Scientist: What is the target?

Colleague: A sigma-70-like protein from Streptomyces, possibly just one domain of it. The site is mostly helical, with hydrophobic side chains and several arginines.

Scientist: The target sequence is: MLGYKAFCLRNENRYIQYARARSLEPVRARAVVESVLQTLVMQWPQIMSSDRPAFEAWEVLVCRVAAAAREARRGCDGQGRDTVHQALSGLEADVVLLRYRLSLSPAETADLMGLEVPEVTVSLRKGVSALLAPA

The starting binder, a nanobody, is: EVQLQESGGGLVQAGGSLRLSCAASGRTSSIYYMGWFRQAPGKEREFVAEIYRSDGSTYYADSVKGRFTISRDNAKNTVYLQMNSLKPEDTAVYYCAALGISPDLRAYWGQGTQVTVSS

Predicted complex (target, then binder):
């Protein structure tokens, strides 16, 4: 069984990289991920009993980072732009970001998101198709 | 700005082979993704093959797996599509596409090269 401490060692840095790629400031990105990990420890038994524990954890991260990114844009304090999430939404946006911005392999992306490699492949193709469609 | 130029298209008999090339020029250091797409008359453009710069990973449409191979020149400005065991249904205009990641995520397209596979 994957323990909470091992999960954090495995994923925390990449969670922070994801938040940074979503255009959060360094201090804010670390704070958001710390908040996510605190939520995960409180819900750890429930997460571990689910069908897809890593995906459940990933969804908490995505929700929290999206909220923080919206706050940053409203306050005009965002540093740069998350053009991937401006062009795409949901799973496709995250897969494109992880594969392109963070240079993760399909297997690394699947592991981080709690998906199967075929799911990553399908989502990437949908995202690439959307980015490559005529405006 | 990046420009893509395809070459290598032409007429070939079924069962034959062709190698397509896509040369990228301009600000190519930010290109992370390159892919091949094709569009047959009256059909939507469809994915064929892709390659990622960072790890060299490749992916293919089911219809071309085992027959087509995408590769990248180590000089990093050209990708190739080796097309073996060609079938009439592979007849299409083949387009090269690239995604640049910095400063903005931006798509680039070539003008296309015609591939015609005769019976």
């Amino acid at each position: 069984m994957l323990g909470y401490k091992a999960f954090c060692l495995r994923n925390e840095n990449r969670y922070i990289q994801y938040a940074r790629a979503r255009s959060l400031e360094p201090v804010r990105a670390r704070a958001v991920v710390e908040s996510v990990l605190q939520t995960l420890v409180m819900q750890w038994p429930q997460i571990m009993s689910s069908d897809r524990p890593a995906f459940e954890a990933w969804e908490v991260l995505v929700c929290r980072v999206a909220a923080a990114a919206r706050e940053a844009r409203r306050g005009c304090d965002g540093q740069g732009r998350d053009t991937v999430h401006q062009a795409l939404s949901g799973l496709e946006a995250d897969v494109v970001l992880l594969r392109y911005r963070l240079s993760l392999s399909p297997a690394e992306t699947a592991d981080l998101m709690g998906l199967e490699v075929p799911e990553v492949t399908v989502s990437l193709r949908k995202g690439v198709s959307a980015l490559l469609a005529p405006a | 700005e990046v420009q893509l130029q395809e070459s290598g298209g032409g007429l070939v008999q079924a069962g034959g082979s062709l190698r397509l090339s896509c040369a990228a020029s301009g600000r190519t250091s930010s290109i992370y993704y390159m892919g091949w797409f094709r569009q047959a008359p009256g059909k939507e453009r469809e994915f064929v093959a892709e390659i990622y710069r960072s790890d060299g990973s490749t992916y293919y449409a089911d219809s071309v797996k085992g027959r087509f191979t995408i590769s990248r020149d180590n000089a990093k400005n050209t990708v190739y599509l080796q097309m073996n065991s060609l079938k009439p249904e592979d007849t299409a205009v083949y387009y090269c596409a690239a995604l640049g990641i910095s400063p903005d995520l931006r798509a680039y397209w070539g003008q296309g090269t015609q591939v015609t596979v005769s019976s």

Colleague: Numbering runs sequentially along each chain, without an antibody scheme. All structures and effects on binding here are computed, not measured.

Scientist: Round one makes Y33F and A97S in the binder. What do the old residues touch?

Colleague: Y33 in CDR1 rests on target Y100 and V128, and A97 in CDR3 on target L132. The pair is predicted to be harmful, so the start remains the running best. No reliable pose emerges, and neither edit can be singled out.

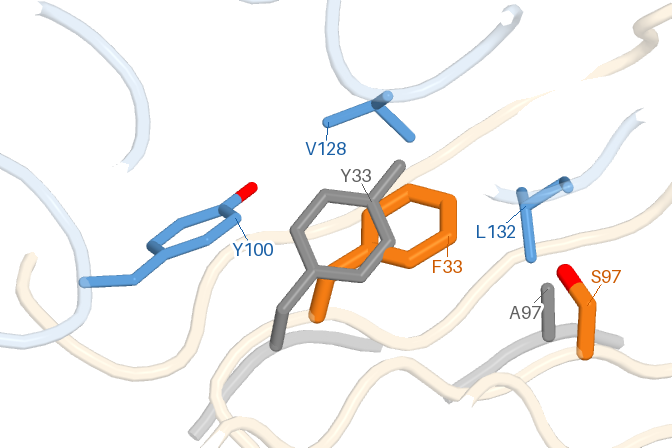
Y33F and A97S near target Y100, V128 and L132, with old side chains gray, new ones orange and target residues blue. In every panel, a dashed line is a polar contact in that particular model; the text follows the consensus of the predictions, so the two can differ.

Scientist: What about L99K?

Colleague: Binder L99 in CDR3 lies against target V128, L131 and L132. Predicted affinity decreases, and the edit is dropped. The pose is uncertain, but burying a charge on that greasy patch is probably costly.

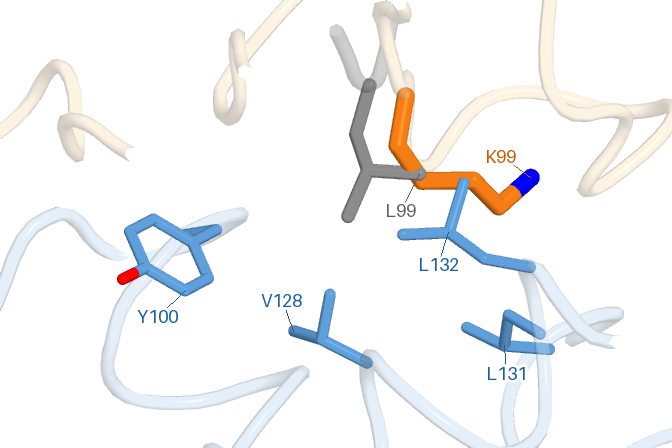
L99K with target Y100, V128, L131 and L132.

Scientist: And Y33R with Y59W?

Colleague: Binder Y33 meets target Y100 and V128, while Y59 in CDR2 only grazes target R99, P106 and T121. This variant is predicted to bind worse and is set aside. With two edits and no dependable pose, the cause stays open.

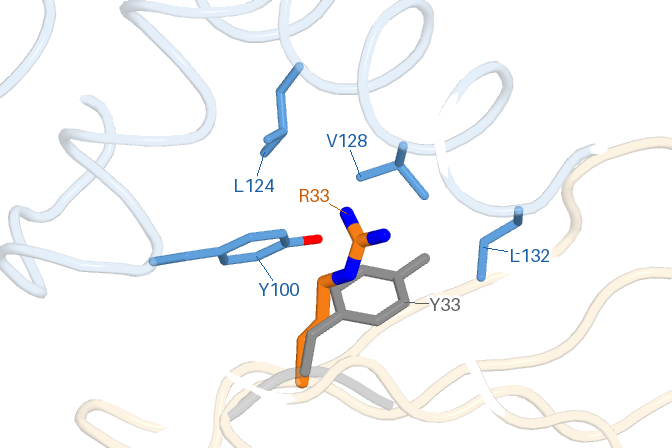
Y33R, laid onto the earlier design's pose, with target Y100, L124, V128 and L132.

Scientist: What does S102G do?

Colleague: Binder S102 in CDR3 has no lasting target contact. The edit is predicted to be harmless, without displacing the running best. The glycine backbone hydrogen-bonds to target R101, and binder D55 pairs with target R99, but binder I101 stops packing against target R101. These changes may cancel.

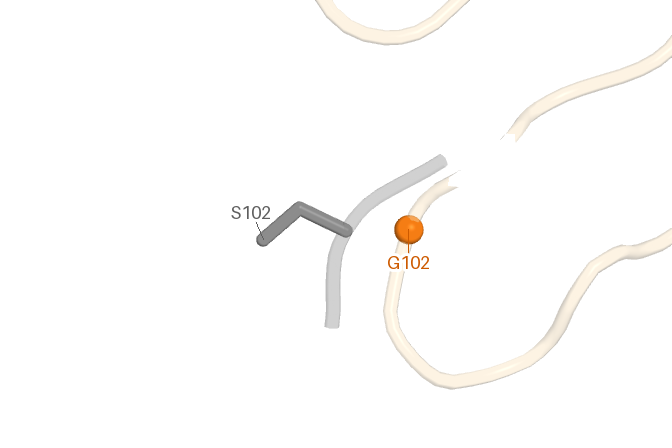
S102G, with no target residue close enough to be drawn.

Scientist: Next come S54Y and D55Y, in CDR2.

Colleague: Binder S54 only brushes target S103, and D55 skims target R99, S105 and P106. Together the edits are predicted to be helpful, giving a new running best. Y54 lies on target Y100, Y55 covers target S105 and P106, and binder L105 reaches target T83. Larger rings plausibly fill unused space, though the credit can't be divided.

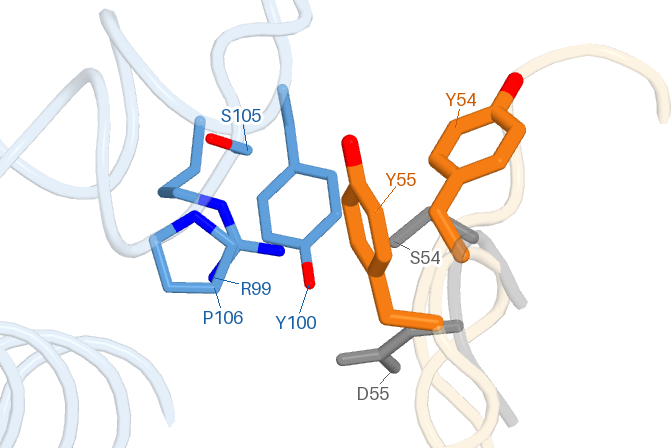
S54Y and D55Y with target R99, Y100, S105 and P106, the old binder laid onto the new pose.

Scientist: Then Y55E, replacing the ring on target S105 and P106?

Colleague: Predicted affinity increases, and E55 is carried forward. It forms a salt bridge with target R99, while binder L105 leaves target T83. The charge pair seems worth more than the ring's packing, and glutamate reaches farther than the original aspartate.

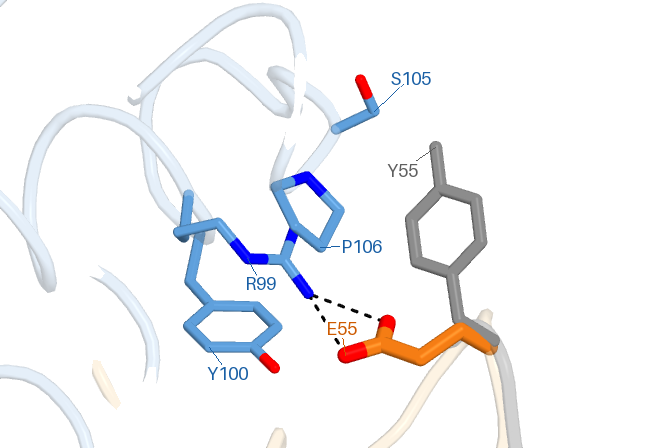
Y55E with target R99, Y100, S105 and P106.

Scientist: How does L99Y fare?

Colleague: The binder's leucine still sits on target V128, L131 and L132. Tyrosine is predicted to bind far worse, so leucine stays. No trustworthy pose results, but the patch may suit neither a bulky, polar-tipped ring nor lysine's charge.

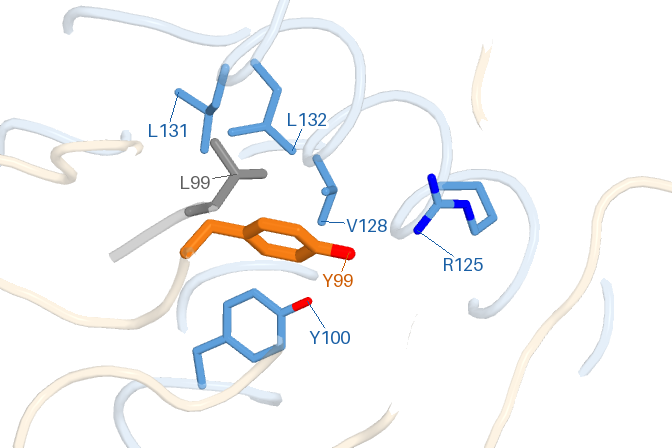
L99Y with target Y100, R125, V128, L131 and L132.

Scientist: What about L105V, in CDR3?

Colleague: Binder L105 contacts target V84, A87 and L131. Predicted affinity decreases sharply, and the edit is discarded. Valine keeps V84 and L131 but misses A87. Binder D104 gains a salt bridge to target R81 and A107 meets target L132, yet binder Y52, Y54 and I101 lose target V128, Y100 and V84, respectively. The shorter, branched side chain may reseat the binder.

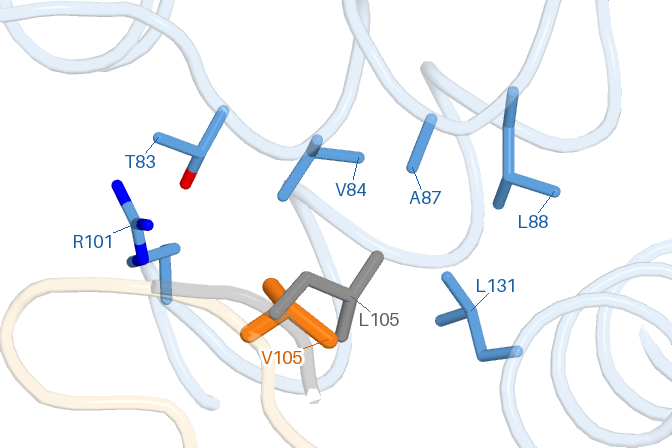
L105V with target T83, V84, A87, L88, R101 and L131.

Scientist: And L105F, replacing that same leucine?

Colleague: It is predicted to be very harmful, so L105 remains. The ring leaves target V84, A87 and L131 for V96, Y100 and R101. Binder P103 gains a backbone hydrogen bond to target R101, but I101 loses its own, along with target V84, and binder Y54 comes off target Y100. The ring probably doesn't fit leucine's spot.

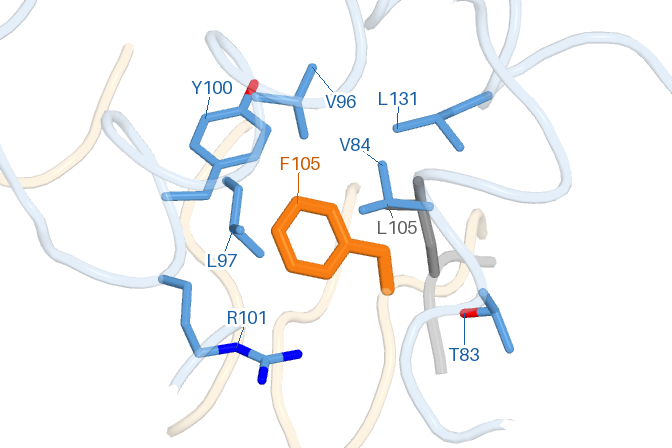
L105F with target T83, V84, V96, L97, Y100, R101 and L131.

Scientist: What happens with Y32S?

Colleague: Binder Y32 in CDR1 leans on target Y100. The serine variant is predicted to bind much worse and isn't kept. Its placement is unreliable, but serine is presumably too small to replace the ring's packing.

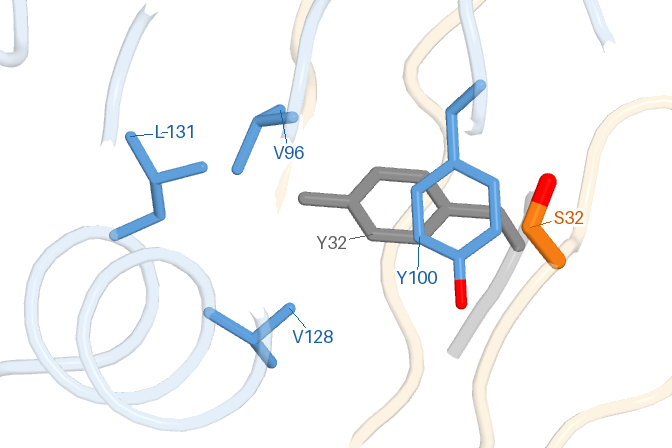
Y32S with target V96, Y100, V128 and L131.

Scientist: And Y52F, in CDR2?

Colleague: Binder Y52 touches target Y100, L124 and V128. Predicted affinity decreases steeply, so tyrosine stays. Phenylalanine keeps Y100 and L124 but loses V128, while binder Y54 and I101 lose target Y100 and V84, respectively. The hydroxyl may help position the loop, though no hydrogen bond to the target accounts for this.

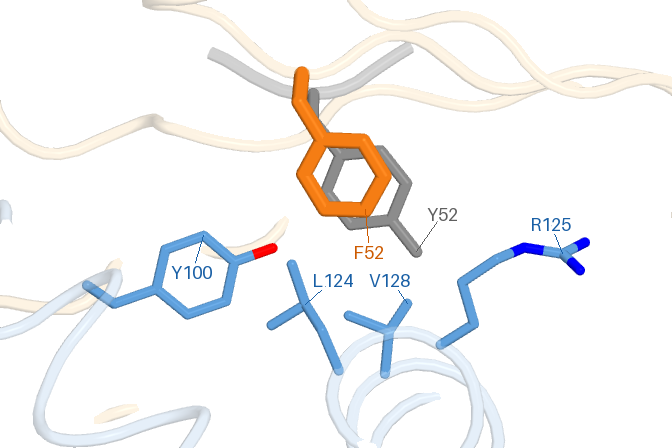
Y52F with target Y100, L124, R125 and V128.

Scientist: What about L99I?

Colleague: Binder L99 lies on target V128, L131 and L132. The edit is predicted to be very helpful and joins the running best. Isoleucine keeps the same partners, while binder Y32 and I101 gain target V96, and E55 gains target P106. Unlike lysine or tyrosine, it preserves leucine's size and hydrophobicity, and its branching may seat the neighbouring loops more snugly.

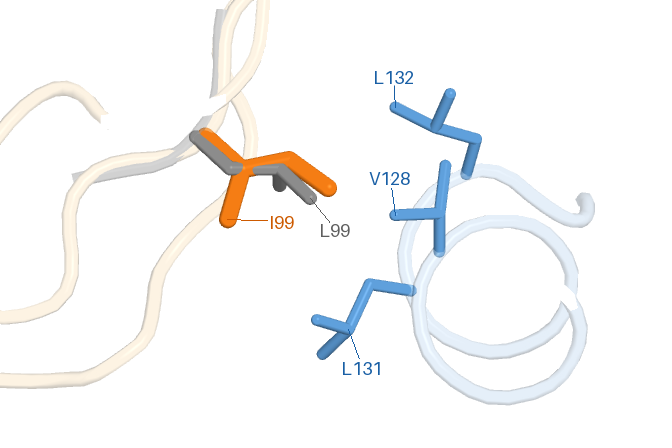
L99I with target V128, L131 and L132.

Scientist: How about Y32F?

Colleague: Binder Y32 now contacts target V96 and Y100. With phenylalanine the design is predicted to bind better, and it becomes the running best. F32 holds only Y100, binder I101 loses target V96, and A97 loosens from target L132, so the contacts don't explain the gain. Perhaps this spot wants a ring, which serine lacks, without a hydroxyl to bury.

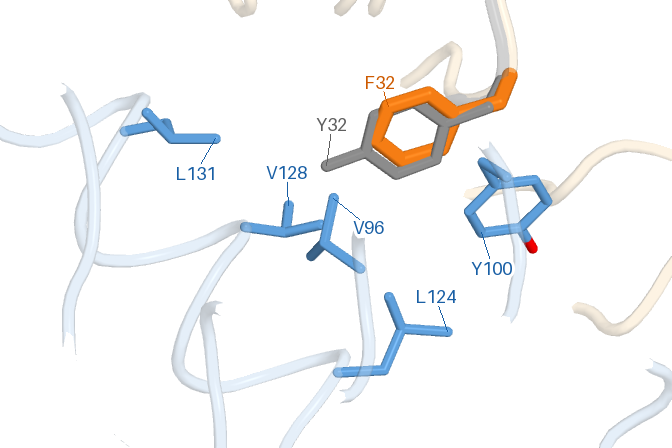
Y32F with target V96, Y100, L124, V128 and L131.

Scientist: And A97S by itself?

Colleague: Binder A97 now only grazes target L132. Predicted affinity is about unchanged, and alanine stays. Serine makes the same marginal contact. That casts suspicion on Y33F in round one, although the surrounding design has since changed.

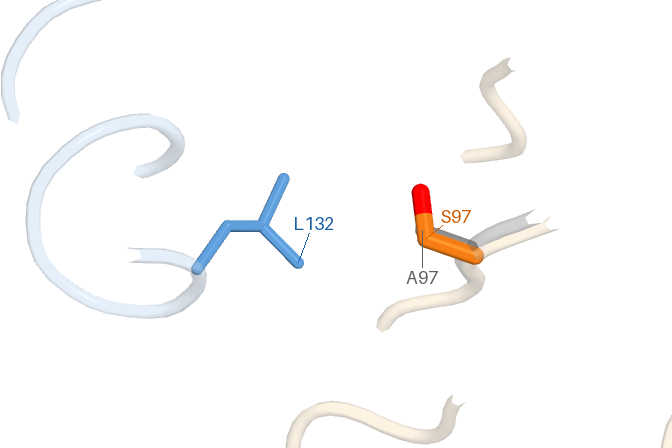
A97S with target L132.

Scientist: What of Y54D with L105P?

Colleague: Binder Y54 rests on target Y100, and L105 now on target V84, A87, L88, V96 and L131. The pair is predicted to be harmless, but isn't adopted. D54 forms a salt bridge with target R99, and P105 meets target T83, V84, A87 and L131. Binder F32 gains target V128, A107 gains target L132, and the P103 backbone bonds to target R101. Proline retains A87, unlike valine or phenylalanine, which may matter, but one edit could be masking the other.

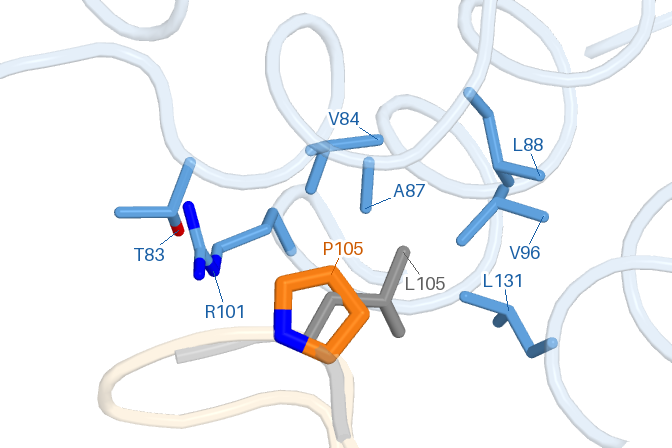
L105P with target T83, V84, A87, L88, V96, R101 and L131.

Scientist: Which design is best overall?

Colleague: The one carrying Y32F, S54Y, D55E and L99I. It is predicted to bind far better than the start, with a confidently modelled interface.

Its sequence is: EVQLQESGGGLVQAGGSLRLSCAASGRTSSIFYMGWFRQAPGKEREFVAEIYRYEGSTYYADSVKGRFTISRDNAKNTVYLQMNSLKPEDTAVYYCAAIGISPDLRAYWGQGTQVTVSS

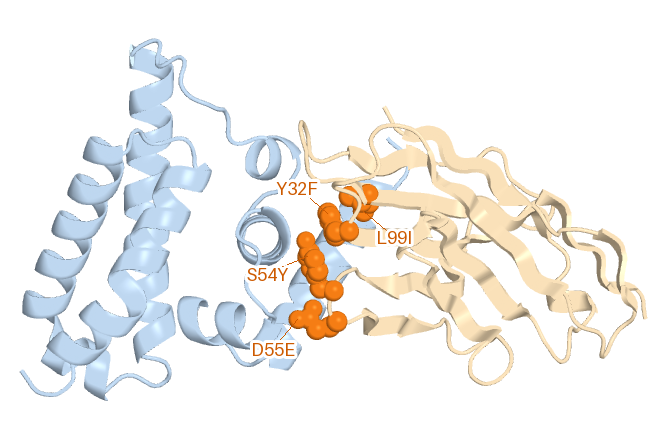
The whole final complex, target pale blue and binder pale orange, with side chains that differ from the start as orange spheres.

Scientist: So what does this target want from a binder?

Colleague: The predictions favor well-fitted hydrophobic side chains on target V128, L131 and L132, especially isoleucine at binder 99, supported by Y33, F37 and W109. They favor leucine at binder 105 against target V84, A87 and L131, phenylalanine at 32 against target Y100, and tyrosine at 52 against target L124 and V128.

Around that core, they favor glutamate at binder 55 facing target R99. Binder E50 and D104 also pair with target R125 and R81, and the I101 backbone bonds to target R101, though no edit tests those directly. Binder 54, 97 and 102 look more tolerant. The predictions argue against lysine or tyrosine at binder 99, valine or phenylalanine at 105, serine at 32 and phenylalanine at 52, and more tentatively against replacing Y33.